User: A phenylalanine on a surface loop stands out at this site on the molybdopterin synthase sulfur carrier subunit from Psychrobacter. How does an 84-residue minibinder meet it?

Target: MSITDATMDINILYFAGLADEAKCHEEKVTVRQSLSLTGLYEHLSQKHRFSRPQSQLRVAVNDYFVKWNEAIYDGDNVVFILPVAGG

Starting binder: QSIDDYRYIFRAIRPPDGGEYVFPATIIRRRDGRRVDAYLVVDASRASYADALREARRVLRRAAARLGPGAVALVDRVVDERLR

Folding the sequences together gives this model.
């Protein structure tokens, strides 16, 4: 709905192989408020040269799994999850 | 040997409707950077959030033990804070 030049700050956490590829466990990025979760991952993947396509990941916002079309807002915490075997 | 000797990154991620809880964690010993990663998935149909988190604590404690007792104590603090 809103069309704006305004930006938002997104807090990102990386685990396991994504943390290795990003060379950090946490990152704060400033992006346009209109940026989608898909666009966010594409941006970060280009920046860090991630080896995993979006289709292999799940995404969580503020500790809830969401669909990739979920809106994100200033201050949100985003985690990308690589499925692994577990208990 | 104390909690301050370790860094801990942990999330307790919930499904919106059914599905699974996921508990990713990274524990890093500060003195040498040695690291363990842990990852637990619990089917939300078989466990409450609190039960899943308690199971995550057991798994995370085993992973942390590879780094030392301070890491195990840190796991306990972090999980107990989420349980209360």
């Amino acid at each position: 709905m809103s069309i704006t030049d305004a930006t938002m700050d997104i807090n990102i956490l990386y685990f396991a192989g994504l943390a290795d590829e990003a060379k950090c466990h946490e990152e704060k990025v400033t992006v346009r408020q209109s940026l989608s979760l898909t666009g966010l991952y594409e941006h970060l993947s280009q920046k860090h040269r991630f080896s995993r396509p979006q289709s292999q990941l799940r995404v969580a916002v503020n500790d809830y799994f969401v669909k990739w079309n979920e809106a994100i807002y200033d201050g949100d915490n985003v985690v990308f999850i690589l499925p692994v075997a577990g208990g | 040997q104390s909690i301050d000797d370790y860094r801990y990154i942990f999330r307790a991620i919930r499904p919106p409707d059914g599905g699974e809880y996921v508990f990713p964690a990274t524990i890093i010993r500060r003195r040498d950077g040695r690291r363990v990663d842990a990852y637990l998935v619990v089917d939300a149909s078989r466990a409450s959030y609190a039960d899943a988190l308690r199971e995550a604590r057991r798994v995370l404690r085993r992973a942390a033990a590879r780094l030392g007792p301070g890491a195990v104590a840190l796991v306990d603090r972090v999980v107990d804070e989420r349980l209360r």

Reply: That is the target's Phe15, touched by the binder's Ile9, Arg11 and Pro24. Nearby, binder Ile13 rests on target Ala60, Tyr64, Phe65 and Ile81, and salt bridges flank the patch. All structures and binding effects here come from computation, with none measured in a laboratory.

User: Each trial alters the best binder so far, the parent. What do Arg14Gly and Arg46Ala do?

Reply: The variant ranks lower. In a binder loop, Arg14 packs against and hydrogen-bonds to target Tyr64, while its backbone pairs with target Asp63 and Phe65. Glycine keeps only the Asp63 link. Position 46 makes no lasting contact, so the stripped, more flexible loop is the likelier cause.

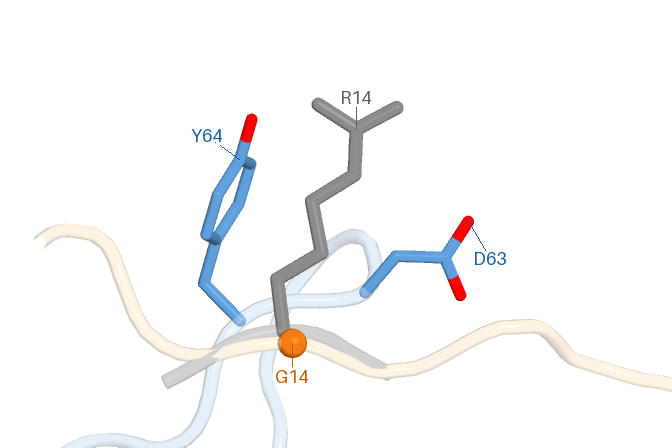
Arg14Gly beside target Asp63 and Tyr64, with the old side chain gray, the new orange and target residues blue. Each close-up shows one of several predicted models, with close polar atoms joined by dashes; only those that persist from model to model count as bonds in the text.

User: What about Phe10Ser with Pro24Ala?

Reply: Predicted affinity decreases sharply. On the second strand, alanine keeps proline's contact with target Phe15 but loses Ile81. Phe10, on the first strand, only grazes the target, so any cost there may involve the binder's own fold.

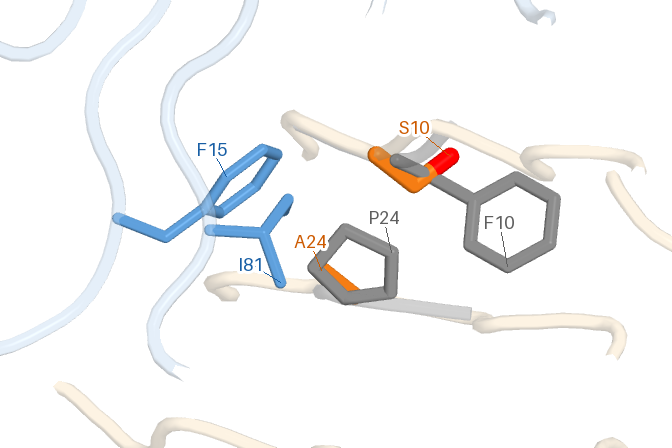
Pro24Ala and Phe10Ser near target Phe15 and Ile81.

User: And Arg11Ala with Pro24Arg?

Reply: This pair is expected to enhance affinity, and it becomes the parent. Alanine gives up target Leu13 and the Asp63 salt bridge, but keeps Phe15 and adds Val79, which binder Ile13 now reaches too. Arg24 retains proline's contacts with target Phe15 and Ile81. A small residue at 11 may let the strand settle closer, though neither substitution is tested alone.

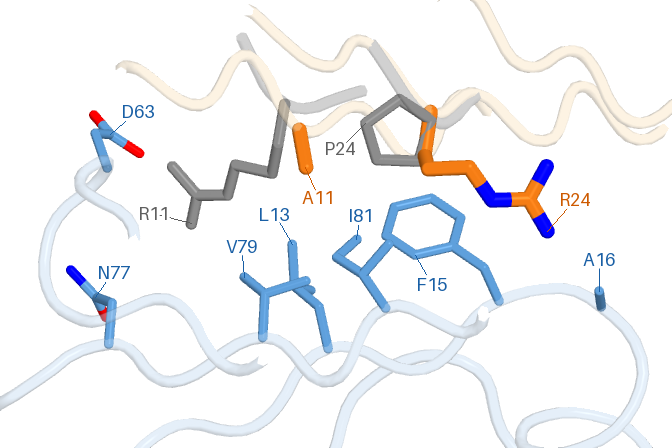
Arg11Ala and Pro24Arg among target Leu13, Phe15, Asp63, Val79 and Ile81.

User: How do Arg7Phe and Ala11Glu fare on the first strand?

Reply: They are strongly disfavored by the calculation, which finds no reliable binding mode. Phenylalanine cannot form Arg7's salt bridge to target Glu26, and glutamate would press a charge against nonpolar target Phe15 and Val79, a plausible penalty.

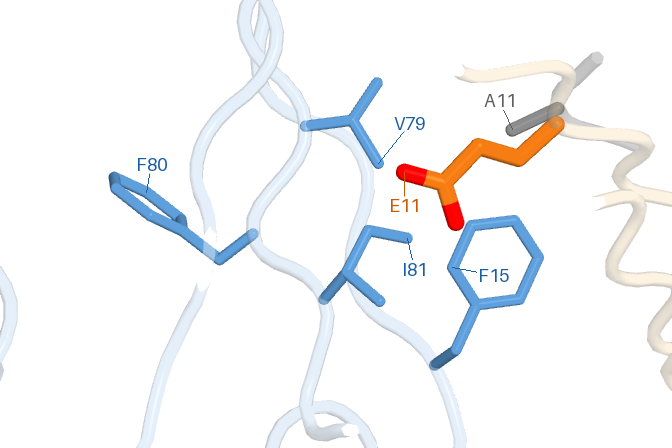
Ala11Glu laid onto the parent's pose, near target Phe15, Val79 and Ile81.

User: What happens with Ala11Leu and Ala12Arg?

Reply: This is expected to be a much weaker binder, and its placement is uncertain. Leucine suits target Phe15 and Val79 chemically but may be too large. Ala12 only brushes target Asp63, and arginine there could also be responsible.

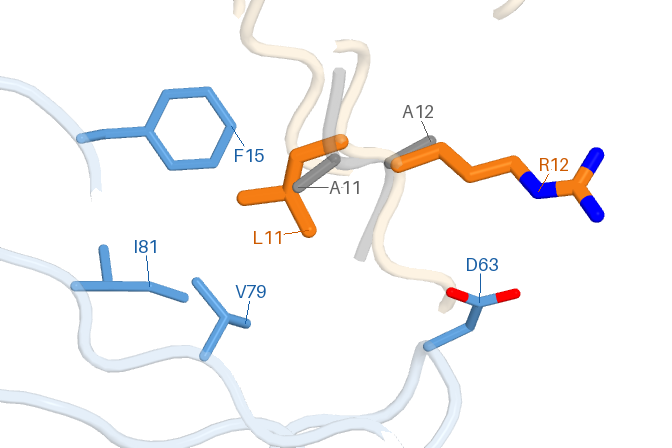
Ala11Leu and Ala12Arg near target Phe15, Asp63 and Val79.

User: And Ala11Val with Arg14Phe?

Reply: That design ranks far lower. Valine still touches target Phe15 and Val79, but binder Ile13 loses Val79. Phe14 preserves the backbone hydrogen bonds and lies against target Asp63 and Tyr64. Such modest contact changes do not explain so large a drop.

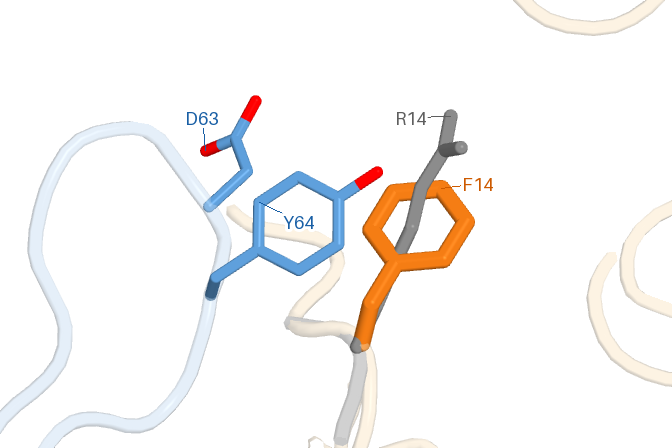
Arg14Phe beside target Asp63 and Tyr64.

User: What comes of Arg7Ile and Tyr39Trp?

Reply: Predicted affinity is about unchanged, so the parent stays. The salt bridge from position 7 to target Glu26 disappears, and on the third strand tryptophan trades tyrosine's packing on target Val84 for a glancing touch of Gly87. Both original contacts look dispensable.

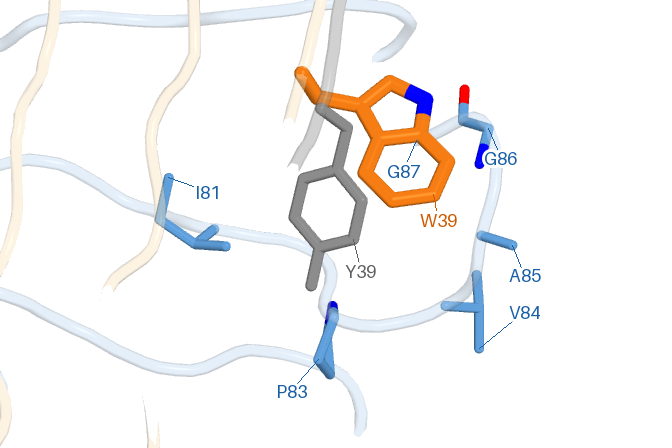
Tyr39Trp near the target's tail, including Val84 and Gly87.

User: How about Arg7Asn with Arg24Ile?

Reply: The variant ranks level with the parent. The bridge to target Glu26 goes again, while isoleucine covers target Phe15 and Ile81 as arginine does. This suggests that position 24 serves mainly through nonpolar packing here.

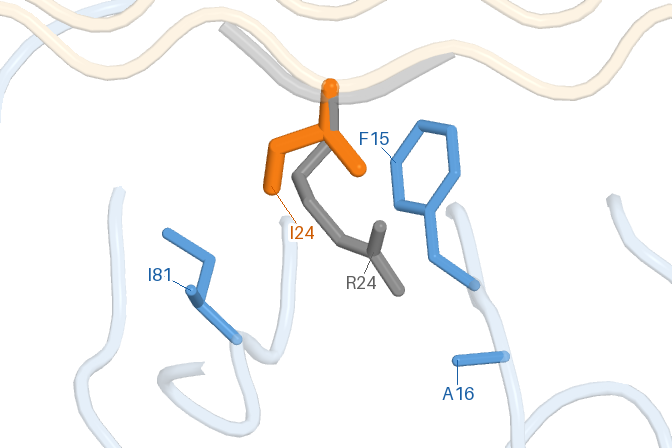
Arg24Ile against target Phe15 and Ile81.

User: What do Ile9Phe and Arg14Phe give?

Reply: The calculation has no real preference between this and the parent. On the first strand, Phe9 keeps target Leu13 and His25 and exchanges Phe15 for Glu26. Phe14 again preserves the backbone pairing. Since it is tolerated here, valine at 11 becomes the likelier cause of the earlier drop.

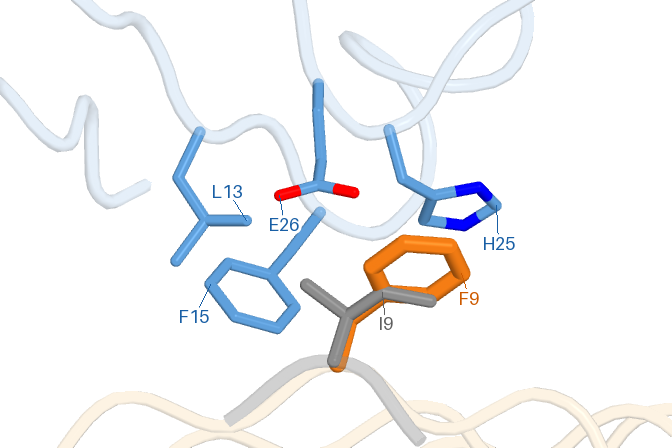
Ile9Phe among target Leu13, Phe15, His25 and Glu26.

User: And Phe10Leu with Asp37Phe?

Reply: They are expected to reduce affinity greatly, and no dependable pose emerges. In the parent, Phe10 only skims target Leu13 and Phe15, and third-strand Asp37 skims target Ala16. Those contacts explain little, so the binder's own sheet may be disturbed.

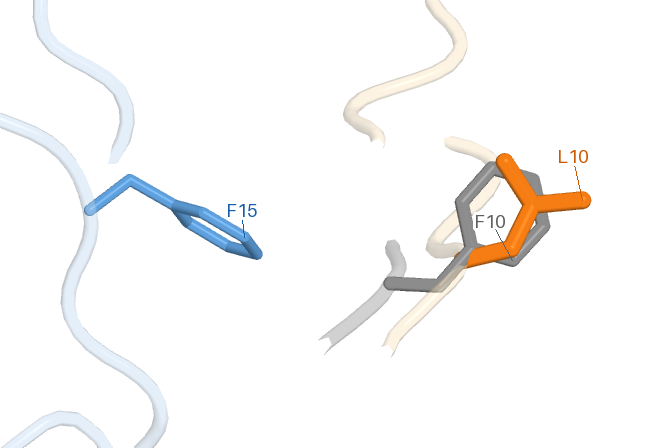
Phe10Leu laid onto the parent's pose, near target Phe15.

User: What about Arg14Tyr with Arg24Ile?

Reply: Predicted affinity decreases. Tyrosine keeps the backbone bonds and packs on target Asp63 and Tyr64, Ile24 holds target Phe15 and Ile81, and binder Ile13 loses target Val79. Isoleucine at 24 is tolerated in another pairing, which points tentatively to tyrosine, though its contacts resemble phenylalanine's.

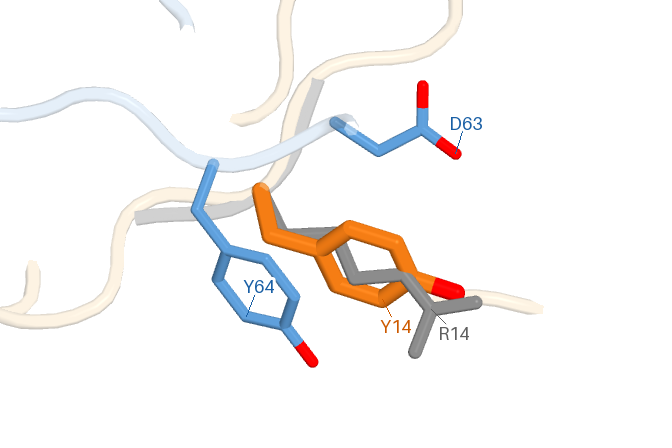
Arg14Tyr beside target Asp63 and Tyr64.

User: How do Ala11Val and Glu20Trp compare?

Reply: They rank far below the parent. Valine keeps alanine's partners, target Phe15 and Val79. Second-strand Glu20 lightly touches target Arg58 and Phe65, whereas tryptophan only brushes Phe65. Valine is common to two steep falls, suggesting tight space at 11, though losing the acid near Arg58 may contribute.

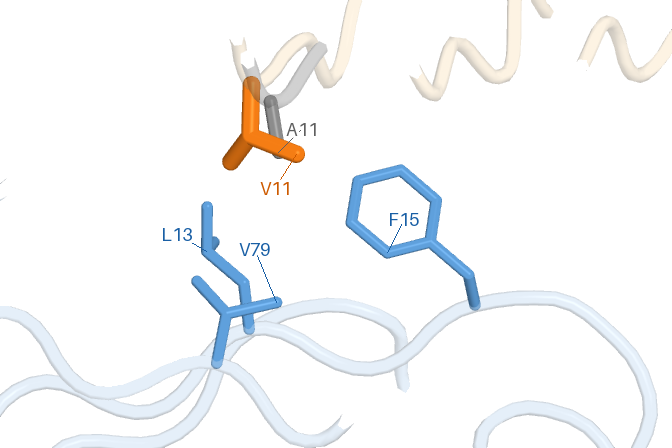
Ala11Val near target Leu13, Phe15 and Val79.

User: What do Pro16Arg and Tyr39Phe do?

Reply: The result is expected to be a stronger binder and is carried forward as the parent. Loop residue Pro16 hardly reaches target Phe65, but arginine lies along target Tyr64 and forms a salt bridge with Glu70. Binder Arg24 also gains a hydrogen bond to the backbone of target Leu82. Phe39 loses target Val84, so the long, positive Arg16 is the more plausible source of the gain.

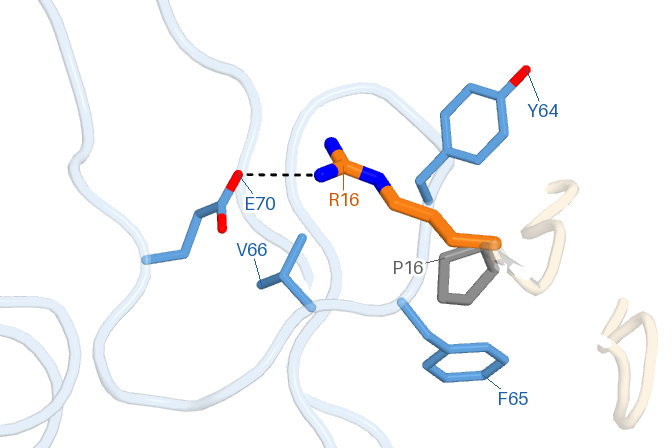
Pro16Arg near target Tyr64, Phe65 and Glu70.

User: And Ile13Asn with Arg35His?

Reply: Predicted affinity decreases steeply. First-strand Ile13 fills a hydrophobic patch, and polar asparagine keeps target Ala60 and Phe65 while losing Tyr64, Val79 and Ile81. On the third strand, histidine loses Arg35's salt bridge to target Asp20 and its packing on His25. Either loss could be costly.

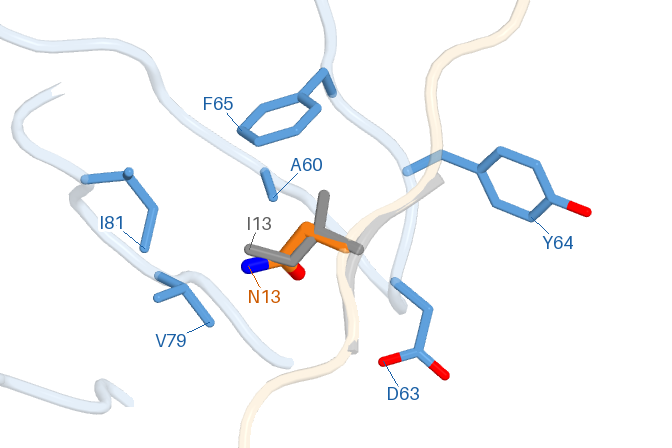
Ile13Asn among target Ala60, Tyr64, Phe65, Val79 and Ile81.

User: What follows from Arg14Glu and Arg82Asn?

Reply: The pair is heavily disfavored by the calculation, with no trustworthy docking. In the parent, Arg14 pairs with the backbone of target Asp63, and Arg82, on the binder's second helix, forms a salt bridge with its side chain. Removing both positive charges and adding an acid probably repels that region.

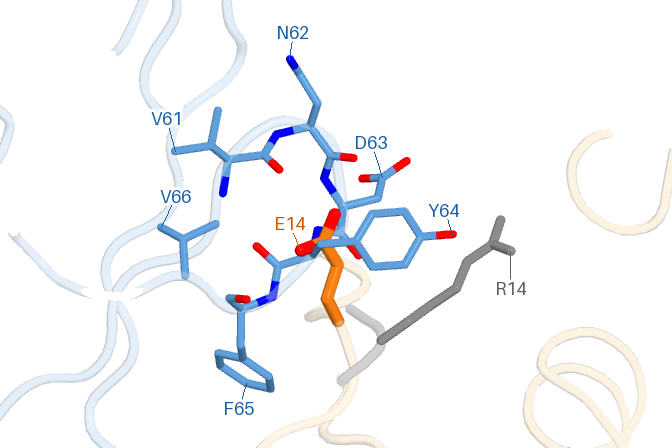
Arg14Glu laid onto the parent's pose, near target Asp63, Tyr64 and Phe65.

User: How about Arg14Val with Arg24Tyr?

Reply: This variant ranks lower. Valine retains the backbone bonds and the contact with target Tyr64. Tyrosine keeps target Phe15 and the Leu82 hydrogen bond, and adds Ile81. The contacts do not account for the decline, though both substitutions remove positive charge facing an acidic target.

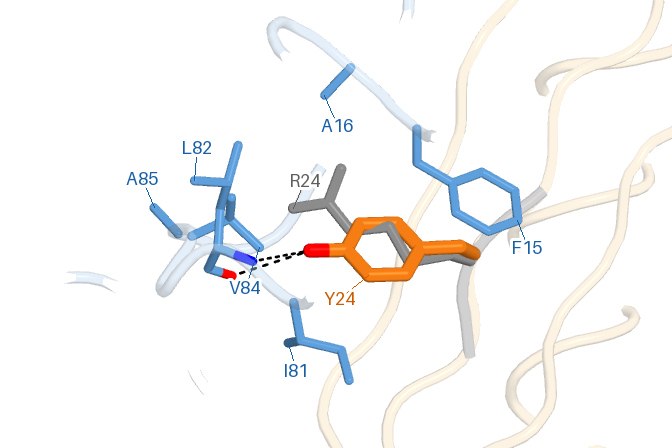
Arg24Tyr near target Phe15, Ile81 and Leu82.

User: And Pro15Arg with Glu20Val?

Reply: They are expected to reduce affinity substantially. The binder's Pro15 sits lightly by target Tyr64 and Phe65, and arginine there comes close to the like-charged target Arg58. Valine meanwhile removes the nearby acid and makes no lasting contact. Repulsion is a reasonable inference, and proline may also shape the loop.

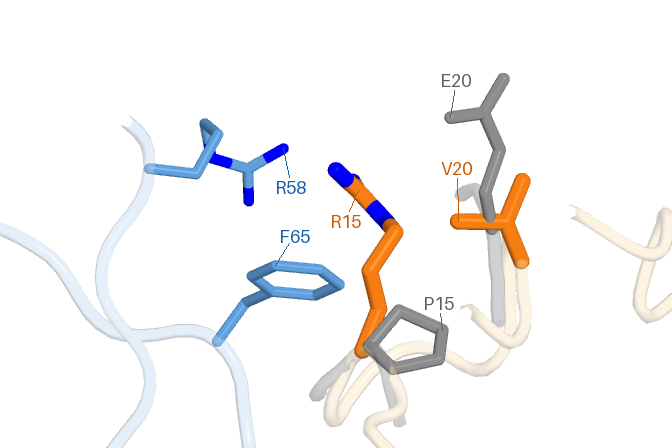
Pro15Arg and Glu20Val near target Arg58 and Phe65.

User: What about Phe10Leu with Ala11Met?

Reply: This is expected to be a far weaker binder. Leucine, like Phe10, only grazes the target. Methionine adds target Ile81 to Phe15 and Val79, but binder Ile13 loses Val79 and Arg24 loses its bond to target Leu82. Bulk at 11 may displace its neighbors, although every design lacking Phe10 also falls sharply.

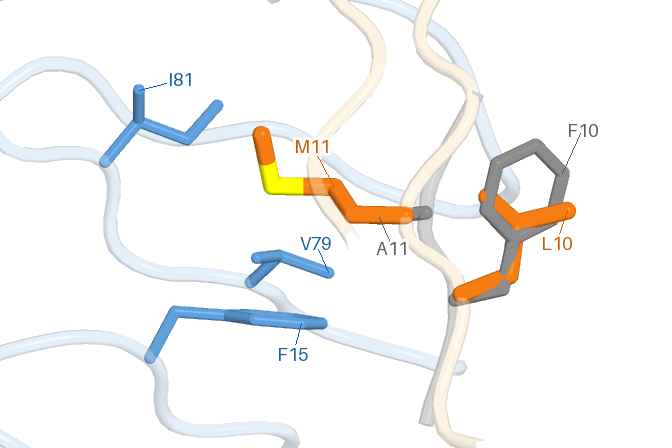
Ala11Met and Phe10Leu near target Phe15, Val79 and Ile81.

User: Which design is best overall?

Reply: The one carrying Arg11Ala, Pro16Arg, Pro24Arg and Tyr39Phe. It ranks higher than the start, and its interface is predicted with confidence.

Final binder: QSIDDYRYIFAAIRPRDGGEYVFRATIIRRRDGRRVDAFLVVDASRASYADALREARRVLRRAAARLGPGAVALVDRVVDERLR

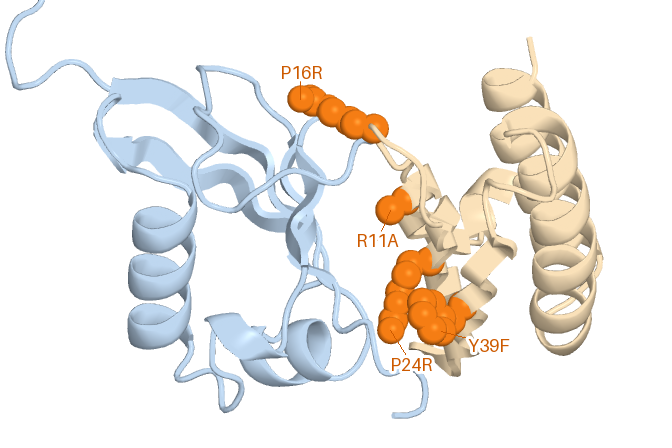
The whole final complex, with the target pale blue, the binder pale orange and the changed side chains as orange spheres.

User: So what does this target want from a binder?

Reply: The predictions favor a nonpolar strand across target Phe15, Val79 and Ile81, with a hydrophobic residue at binder position 9, a small alanine at 11 and isoleucine at 13 reaching target Ala60, Tyr64 and Phe65. Position 24 suits a side chain that can cover target Phe15, such as arginine or isoleucine.

Around that core, they favor backbone pairing from position 14 to target Asp63 and Phe65, with arginine the safest side chain there. Binder arginines at 16, 35 and 82 meet target Glu70, Asp20 and Asp63, while positions 7 and 39 are forgiving.

They disfavor enlarging Ala11, making position 13 polar, placing glycine or an acid at 14, bringing positive charge toward target Arg58, and replacing Phe10 or Glu20. Because the substitutions come in pairs, each single-position preference remains an inference.